The starting design is an antibody Fv that sits against the strands and loops of a bacterial DNA-binding transcriptional regulator of the PadR family, reaching a helix as well. VH supplies most of the interface, while VL meets one loop and the strands flanking it. All structures and binding effects described here come from computation, not measurement.

Target: MRINEFFSSFIKIHILHHCEKEEIYGVWMMEELKEHGYKISPGSLYPMLKNLEEKGLIRSRVEQIGKVKRKFYRITSKGKKELFAAKAKLKELIGEILSK

Starting design: VH: EVQLVESGGGLVQPGGSLRLSCAASGFSFSFYFMNWVRQAPGKGLEWVGEINREYKIDTTHYAESVKGRFTISRDDSKNSLYLQMNSLKTEDTAVYYCARISGTREFEDDDSENYKPWGQGTTVTVSS VL: DIVMTQTPLSLSVTPGQPASISCKSSQSLVMDDGITLLNWVLQKPGQSPQRLIYEVSKRASGVPDRFSGSGSGTDFTLKISRVEAEDVGVYYCMQLADRPTFGQGTKLEIK

Modelled complex:
Amino acid sequence: MRINEFFSSFIKIHILHHCEKEEIYGVWMMEELKEHGYKISPGSLYPMLKNLEEKGLIRSRVEQIGKVKRKFYRITSKGKKELFAAKAKLKELIGEILSK
Amino acid sequence: EVQLVESGGGLVQPGGSLRLSCAASGFSFSFYFMNWVRQAPGKGLEWVGEINREYKIDTTHYAESVKGRFTISRDDSKNSLYLQMNSLKTEDTAVYYCARISGTREFEDDDSENYKPWGQGTTVTVSS
Amino acid sequence: DIVMTQTPLSLSVTPGQPASISCKSSQSLVMDDGITLLNWVLQKPGQSPQRLIYEVSKRASGVPDRFSGSGSGTDFTLKISRVEAEDVGVYYCMQLADRPTFGQGTKLEIK
Repeated sequence: MRINEFFSSFIKIHILHHCEKEEIYGVWMMEELKEHGYKISPGSLYPMLKNLEEKGLIRSRVEQIGKVKRKFYRITSKGKKELFAAKAKLKELIGEILSK
Repeated sequence: EVQLVESGGGLVQPGGSLRLSCAASGFSFSFYFMNWVRQAPGKGLEWVGEINREYKIDTTHYAESVKGRFTISRDDSKNSLYLQMNSLKTEDTAVYYCARISGTREFEDDDSENYKPWGQGTTVTVSS
Repeated sequence: DIVMTQTPLSLSVTPGQPASISCKSSQSLVMDDGITLLNWVLQKPGQSPQRLIYEVSKRASGVPDRFSGSGSGTDFTLKISRVEAEDVGVYYCMQLADRPTFGQGTKLEIK
């Protein structure tokens, strides 16, 4: 069993959470996840972002001024619904696993 | 609603200093290029400078006419942008705008929300 | 810096008639990925500037379809198919391919 497969859902929930609160970009998200103790690489993060966008949970835009180019992500209405359902499942799981 | 509000303009003598503020609401400065643009009386728009944050590091750039005299900074806790203007000259007399300037699509273009990337401006007059 | 040159600097137009504004840049505004970073900005009397057009031809939110942009490389045009009273103001082209610069502005008036 791969460790990254086990934690990939938690990472996706982190991504959706931050995309709900604001626009975010890949380098920022990678550093934020590292501060939470996740070992994540560009080769892992960017395919996750691509997959979330393909599923319609987030959307992206490119900001460019001169040579500086960034791809920003924001949550969609579908993504908000998915995040809400995921939070409900997390609350149930926490209550079951961490109870007594 | 996204809003930018400039303040701190006034009358100042040549050689003096003035600090302009720009308060944002409805969005966070932290992830955007933010700009100062000015307009002298009866004249066109002139870019003054920019500040950009790339994960914890701020980078600033300035128009040649103000380089070394003006400094852009920000305070994320107050969601505010600042323009410190030193060694002011009469040719610095203008209305000063803070602006979120983009050459590409904004998310607000998709959401049918009116997004106002420019503030109302604050007037600086440099006169002896 | 990239110099932006607008012509004409002033227009007087009968309501319902078309208007056309030209903008030339001293360098290509095409970036490595093919995007052309040319905006049109309108400043109505007594108001702050507002974005009309980005990427040469794309209208910002809330901009009527009577406004259209075109051009490539260094030559750009803003057209208003039927000028209305609310269109009065000063129009600027602006480039973002390097440090931002503006054209001189074109004042549009109703005659």

Numbering runs sequentially along each chain rather than following an antibody scheme. Binder residues are marked VH or VL, and all others belong to the target. At the outset, VH Phe31 lies against Tyr25, Trp28 and Phe72, VH Phe33 rests on Ile65 and Val68, and acidic residues of CDR-H3 pair with Arg59, Arg61 and Arg74. Each mutant is made from and compared with the working design, the best one so far.

What is the predicted binding outcome of VH arginine 53 to glycine with VL leucine 37 to arginine? Impaired binding. VH Arg53 only grazes Tyr25 and Arg70, while VL Leu37 rests on Gln64. The mutant cannot be placed reliably. A floppier CDR-H2 or a crowded new charge could be responsible, and neither change is kept.

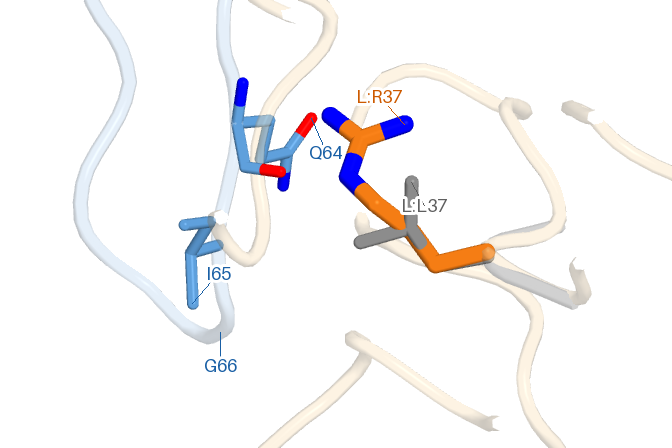
VL leucine 37 (gray) to arginine (orange) is overlaid on the earlier pose, with the target's Gln64, Ile65 and Gly66 in blue. Dashes in these pictures mark polar contacts in a single prediction; the text goes by what most predictions agree on, which may be fewer bonds.

Tighter or looser binding after VH phenylalanine 33 to serine, glutamate 54 to tyrosine and glycine 103 to asparagine? Far looser, the prediction says, with no dependable pose. VH Glu54 and VH Gly103 hardly reach the target, so lost packing on Ile65 and Val68 is a plausible cause, though the two bulkier replacements may also interfere.

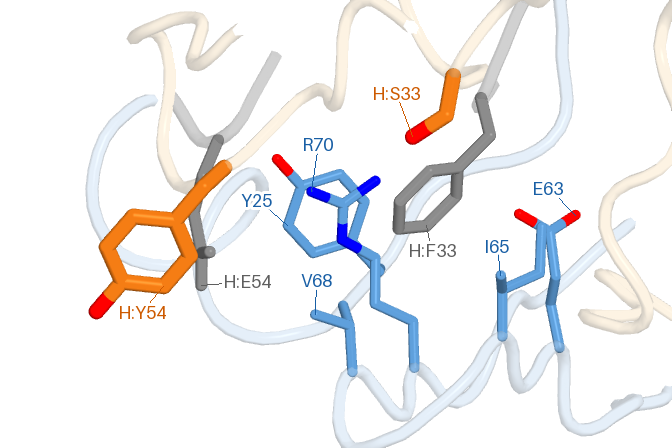
VH glutamate 54 to tyrosine and phenylalanine 33 to serine are overlaid on the earlier pose near Tyr25, Ile65, Val68 and Arg70.

What happens to affinity when VH phenylalanine 33 to glycine is introduced alone? Predicted affinity falls, and the binder's placement becomes uncertain. Glycine leaves nothing to cover Ile65 and Val68, which suggests that this nonpolar patch needs a substantial hydrophobic partner.

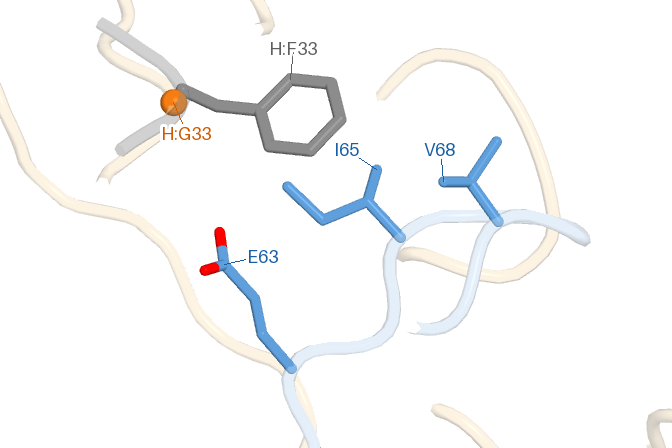
VH phenylalanine 33 to glycine is shown with Glu63, Ile65 and Val68.

How would VH tyrosine 32 to tryptophan, phenylalanine 107 to leucine and glutamate 108 to lysine alter engagement with the target? They weaken modelled engagement. In the working design, VH Tyr32 hydrogen-bonds to Glu23, VH Phe107 spreads across the strands, and VH Glu108 pairs with Arg74. Lysine could repel that arginine, but with three changes and no trustworthy pose, the cause stays open.

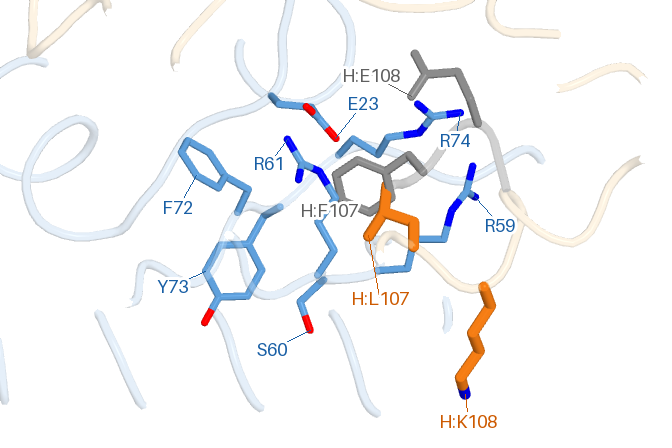
VH phenylalanine 107 to leucine and glutamate 108 to lysine appear with Glu23, Arg59, Arg61 and Arg74.

How is binding expected to fare with VH glutamate 106 to tyrosine and phenylalanine 107 to histidine? It is essentially unchanged. VH Tyr106 trades a salt bridge with Arg61 for a backbone hydrogen bond, and VH His107 trades broad packing for a hydrogen bond to Arg74. Other salt bridges to Arg59 and Arg74 go, while VH Arg100 gains one with Glu63. Gains and losses seem to cancel, and the starting design remains the working design.

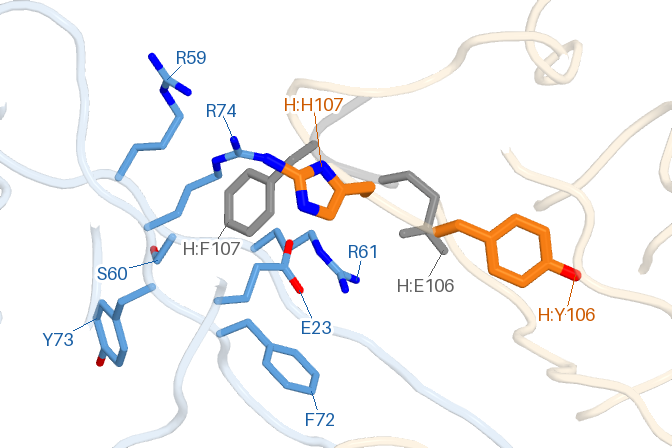
VH phenylalanine 107 to histidine and glutamate 106 to tyrosine are drawn with Glu23, Arg59, Arg61 and Arg74.

Does binding tighten or loosen after VH serine 28 to threonine and VL aspartate 33 to asparagine? It is predicted to tighten. VH Thr28 hydrogen-bonds to Glu22, where serine has no lasting contact. VL Asn33 gives up a salt bridge with Lys69 but still lies against it, and its amide bonds to Gln64. Neighbouring VL Asp32 takes over the bridge, and VH Lys56 switches from Glu35 to Glu31. Either new hydrogen bond may help, and both changes enter the working design.

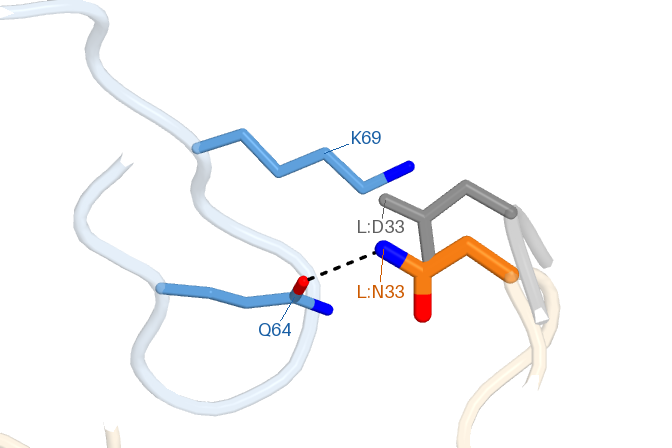
VL aspartate 33 to asparagine is shown beside Gln64 and Lys69.

Where does affinity go with VH phenylalanine 31 to methionine and arginine 105 to glutamate? Computed affinity falls. Methionine still meets Tyr25 and Trp28 and adds Ile24, but loses the ring's contacts with Glu22 and Phe72. VH Glu105 keeps a backbone bond to Arg61 but cannot donate arginine's hydrogen bond to the Ser60 backbone. Either loss could matter, and the mutant is set aside.

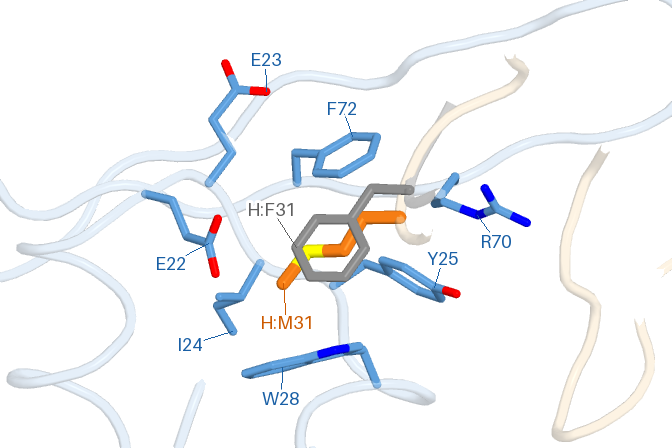
VH phenylalanine 31 to methionine appears among Glu22, Ile24, Tyr25, Trp28 and Phe72.

What would VH phenylalanine 33 to isoleucine and VL arginine 99 to tryptophan do to engagement? They greatly weaken predicted engagement, leaving no clear pose. Branched isoleucine may fit Ile65 and Val68 less well than a flat ring. VL Arg99 has no regular target partner, so contacts cannot explain any part its replacement plays.

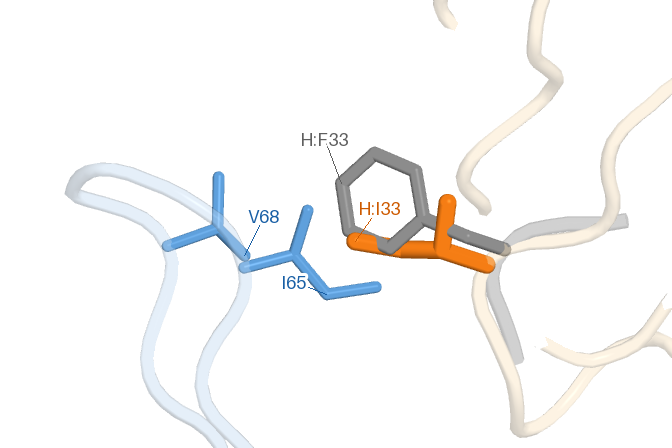
VH phenylalanine 33 to isoleucine is drawn with Ile65 and Val68.

What binding outcome is computed for VH asparagine 52 to tyrosine with phenylalanine 107 to glutamate? Improved binding. VH Tyr52 drops a hydrogen bond to Arg70 and joins VH Phe33 on Ile65 and Val68. VH Glu107 replaces broad packing with a salt bridge to Arg74, although it sits near the like-charged Glu23. Their contributions cannot be separated, and both changes are carried forward.

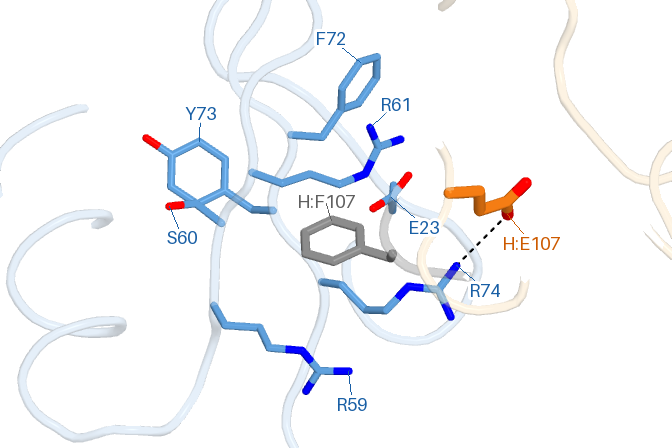
VH phenylalanine 107 to glutamate is shown with Glu23, Arg59, Arg61, Phe72 and Arg74.

Tighter or looser after VH phenylalanine 29 to leucine, glutamate 107 to phenylalanine and aspartate 111 to arginine? Tighter, as modelled. The restored ring lies across Glu23, Arg59, Ser60, Arg61 and Arg74, plausibly suiting the long arginine side chains while removing a repulsion from Glu23. VH Asp109 also gains a salt bridge with Arg59. VH positions 29 and 111 make no persistent contact just before or after the change, but could act indirectly. All three changes join the working design.

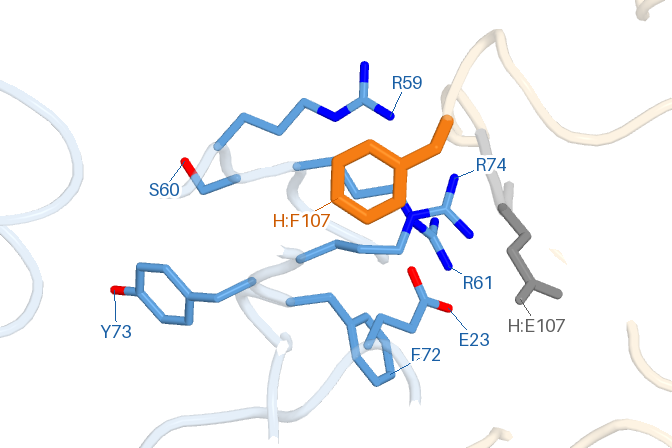
VH glutamate 107 to phenylalanine appears with Glu23, Arg59, Arg61 and Arg74, the old binder overlaid on the new pose.

What happens to affinity with VH tyrosine 52 to asparagine? Predicted affinity rises, and this mutant becomes the working design. Tyrosine by now packs only against Val68, whereas asparagine recovers the hydrogen bond to Arg70. In this background the small polar side chain seems the better fit. The contacts do not settle why the earlier mutant that brought in tyrosine comes out ahead of its parent.

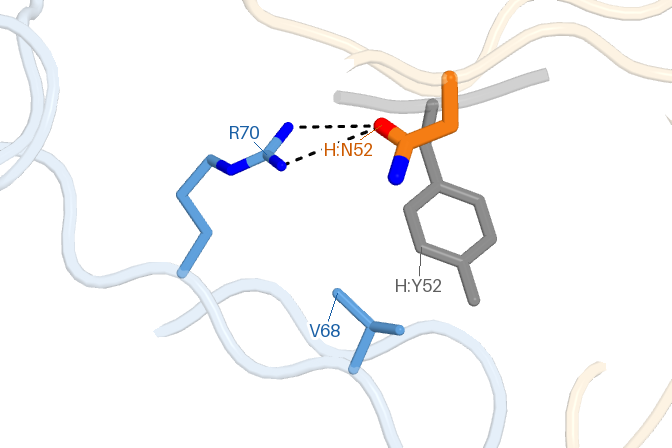
VH tyrosine 52 to asparagine is drawn beside Val68 and Arg70.

How would VH tyrosine 32 to phenylalanine and glutamate 106 to glycine affect engagement? They sharply weaken computed engagement. VH Phe32 still rests on Glu23 and Phe72, but has no hydroxyl to bond with Glu23. VH Gly106 escapes the nearby negative charges of Glu23 and Glu63 yet loses the salt bridge to Arg61, and its neighbours lose bonds to Ser60 and Arg74. These polar losses probably add up.

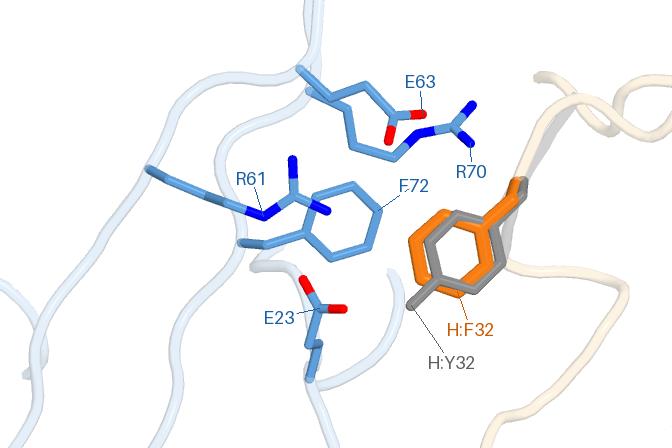
VH tyrosine 32 to phenylalanine is shown with Glu23, Arg61 and Phe72.

How does modelled binding fare with VH arginine 105 to proline? It is severely impaired. The hydrogen bonds to Ser60 and Arg61 disappear and the binder sits differently, with proline against Val27 and its backbone bonded to Tyr46. Proline has no hydrogen-bond donor and restricts the backbone, so it probably disrupts the way CDR-H3 lies along the strand.

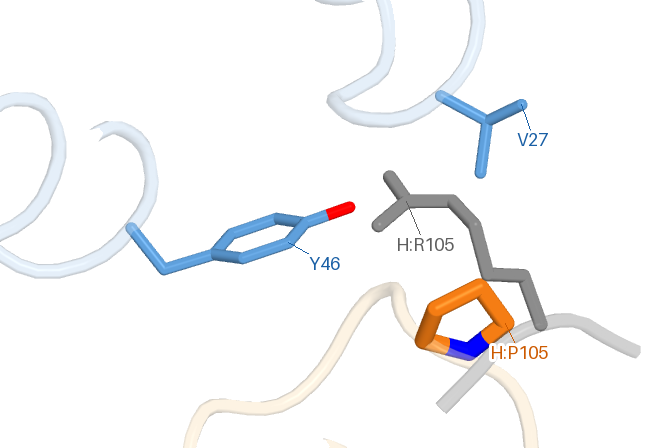
VH arginine 105 to proline appears with Val27 and Tyr46, the old binder overlaid on the new pose.

Is binding tighter or looser after VH arginine 53 to serine and VL leucine 96 to phenylalanine? Much looser, by prediction, and the pose is unresolved. In the working design, VH Arg53 and VL Leu96 bond through their backbones to Arg70 and Gly66 respectively, and the leucine also touches Ile65. A ring may crowd that spot, or the arginine may support the shape of its own loop.

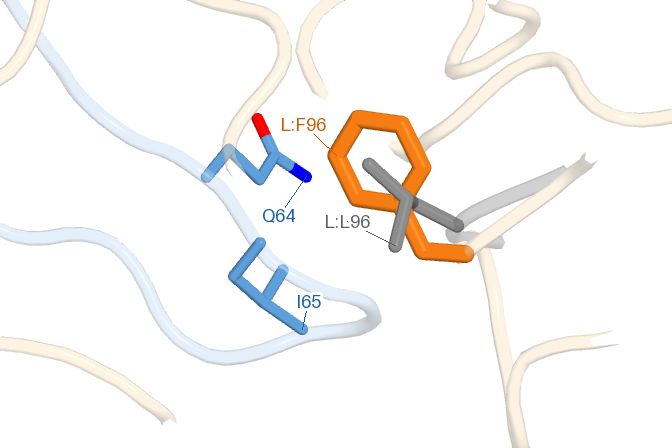
VL leucine 96 to phenylalanine is overlaid on the earlier pose beside Gln64 and Ile65.

What becomes of affinity with VH phenylalanine 33 to isoleucine and glutamate 106 to glycine? It is expected to fall. Isoleucine still reaches Ile65 and Val68, but glycine merely brushes Arg61, and the neighbouring bonds to Ser60 and Arg74 vanish again. That repetition suggests glycine unsettles CDR-H3, though isoleucine may share the blame. Neither change is kept.

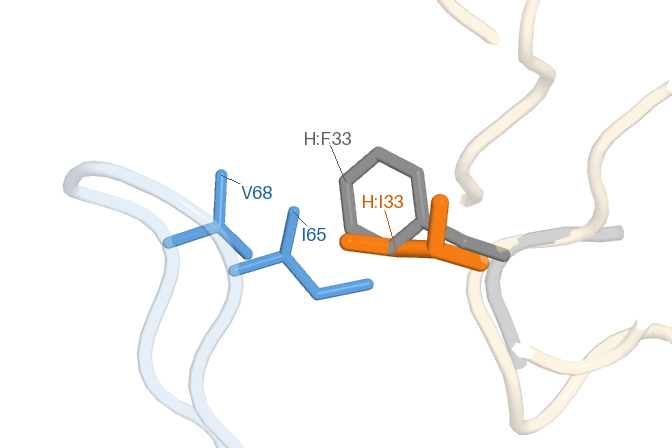
VH phenylalanine 33 to isoleucine is shown against Ile65 and Val68.

The best design overall is the one produced by VH tyrosine 52 to asparagine, and it is predicted to bind far better than the start. Its net changes are VH serine 28 to threonine, VH phenylalanine 29 to leucine, VH aspartate 111 to arginine and VL aspartate 33 to asparagine.

Final design: VH: EVQLVESGGGLVQPGGSLRLSCAASGFTLSFYFMNWVRQAPGKGLEWVGEINREYKIDTTHYAESVKGRFTISRDDSKNSLYLQMNSLKTEDTAVYYCARISGTREFEDDRSENYKPWGQGTTVTVSS VL: DIVMTQTPLSLSVTPGQPASISCKSSQSLVMDNGITLLNWVLQKPGQSPQRLIYEVSKRASGVPDRFSGSGSGTDFTLKISRVEAEDVGVYYCMQLADRPTFGQGTKLEIK

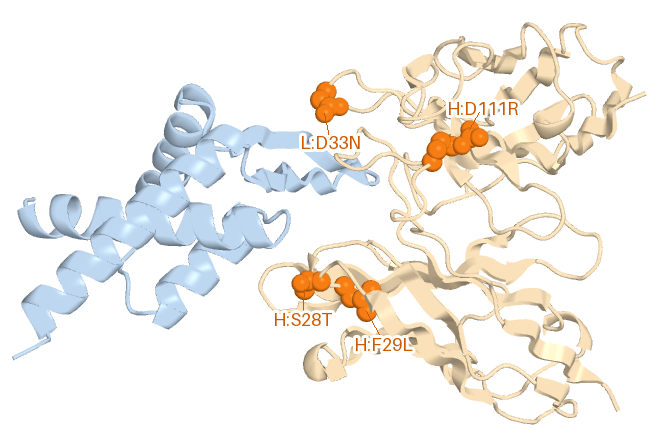
The final complex has the target in pale blue, the binder in pale orange and the side chains that differ from the start as orange spheres.

Against this target, the predictions favor aromatic packing surrounded by polar bonds. Phenylalanine suits VH 33 over Ile65 and Val68, and probably VH 31 against Tyr25, Trp28 and Phe72. It also serves at VH 107 across the arginine-rich strands, although histidine and glutamate, both bonding to Arg74, are tolerated alongside other changes.

Among polar positions, single changes support VH Asn52 for Arg70 and VH Arg105 along Ser60 and Arg61. Combined changes point to hydroxyl groups at VH 28 and VH 32 for Glu22 and Glu23, an amide at VL 33 for Gln64, and leucines at VL 37 and VL 96. Glutamates at VH 106 and VH 108 complement Arg61 and Arg74, though those salt bridges do not appear indispensable. The predictions disfavor glycine at VH 33 and proline at VH 105 and, less certainly, other nonaromatic residues at VH 33, small residues at VH 53, glycine at VH 106 and a positive charge at VH 108.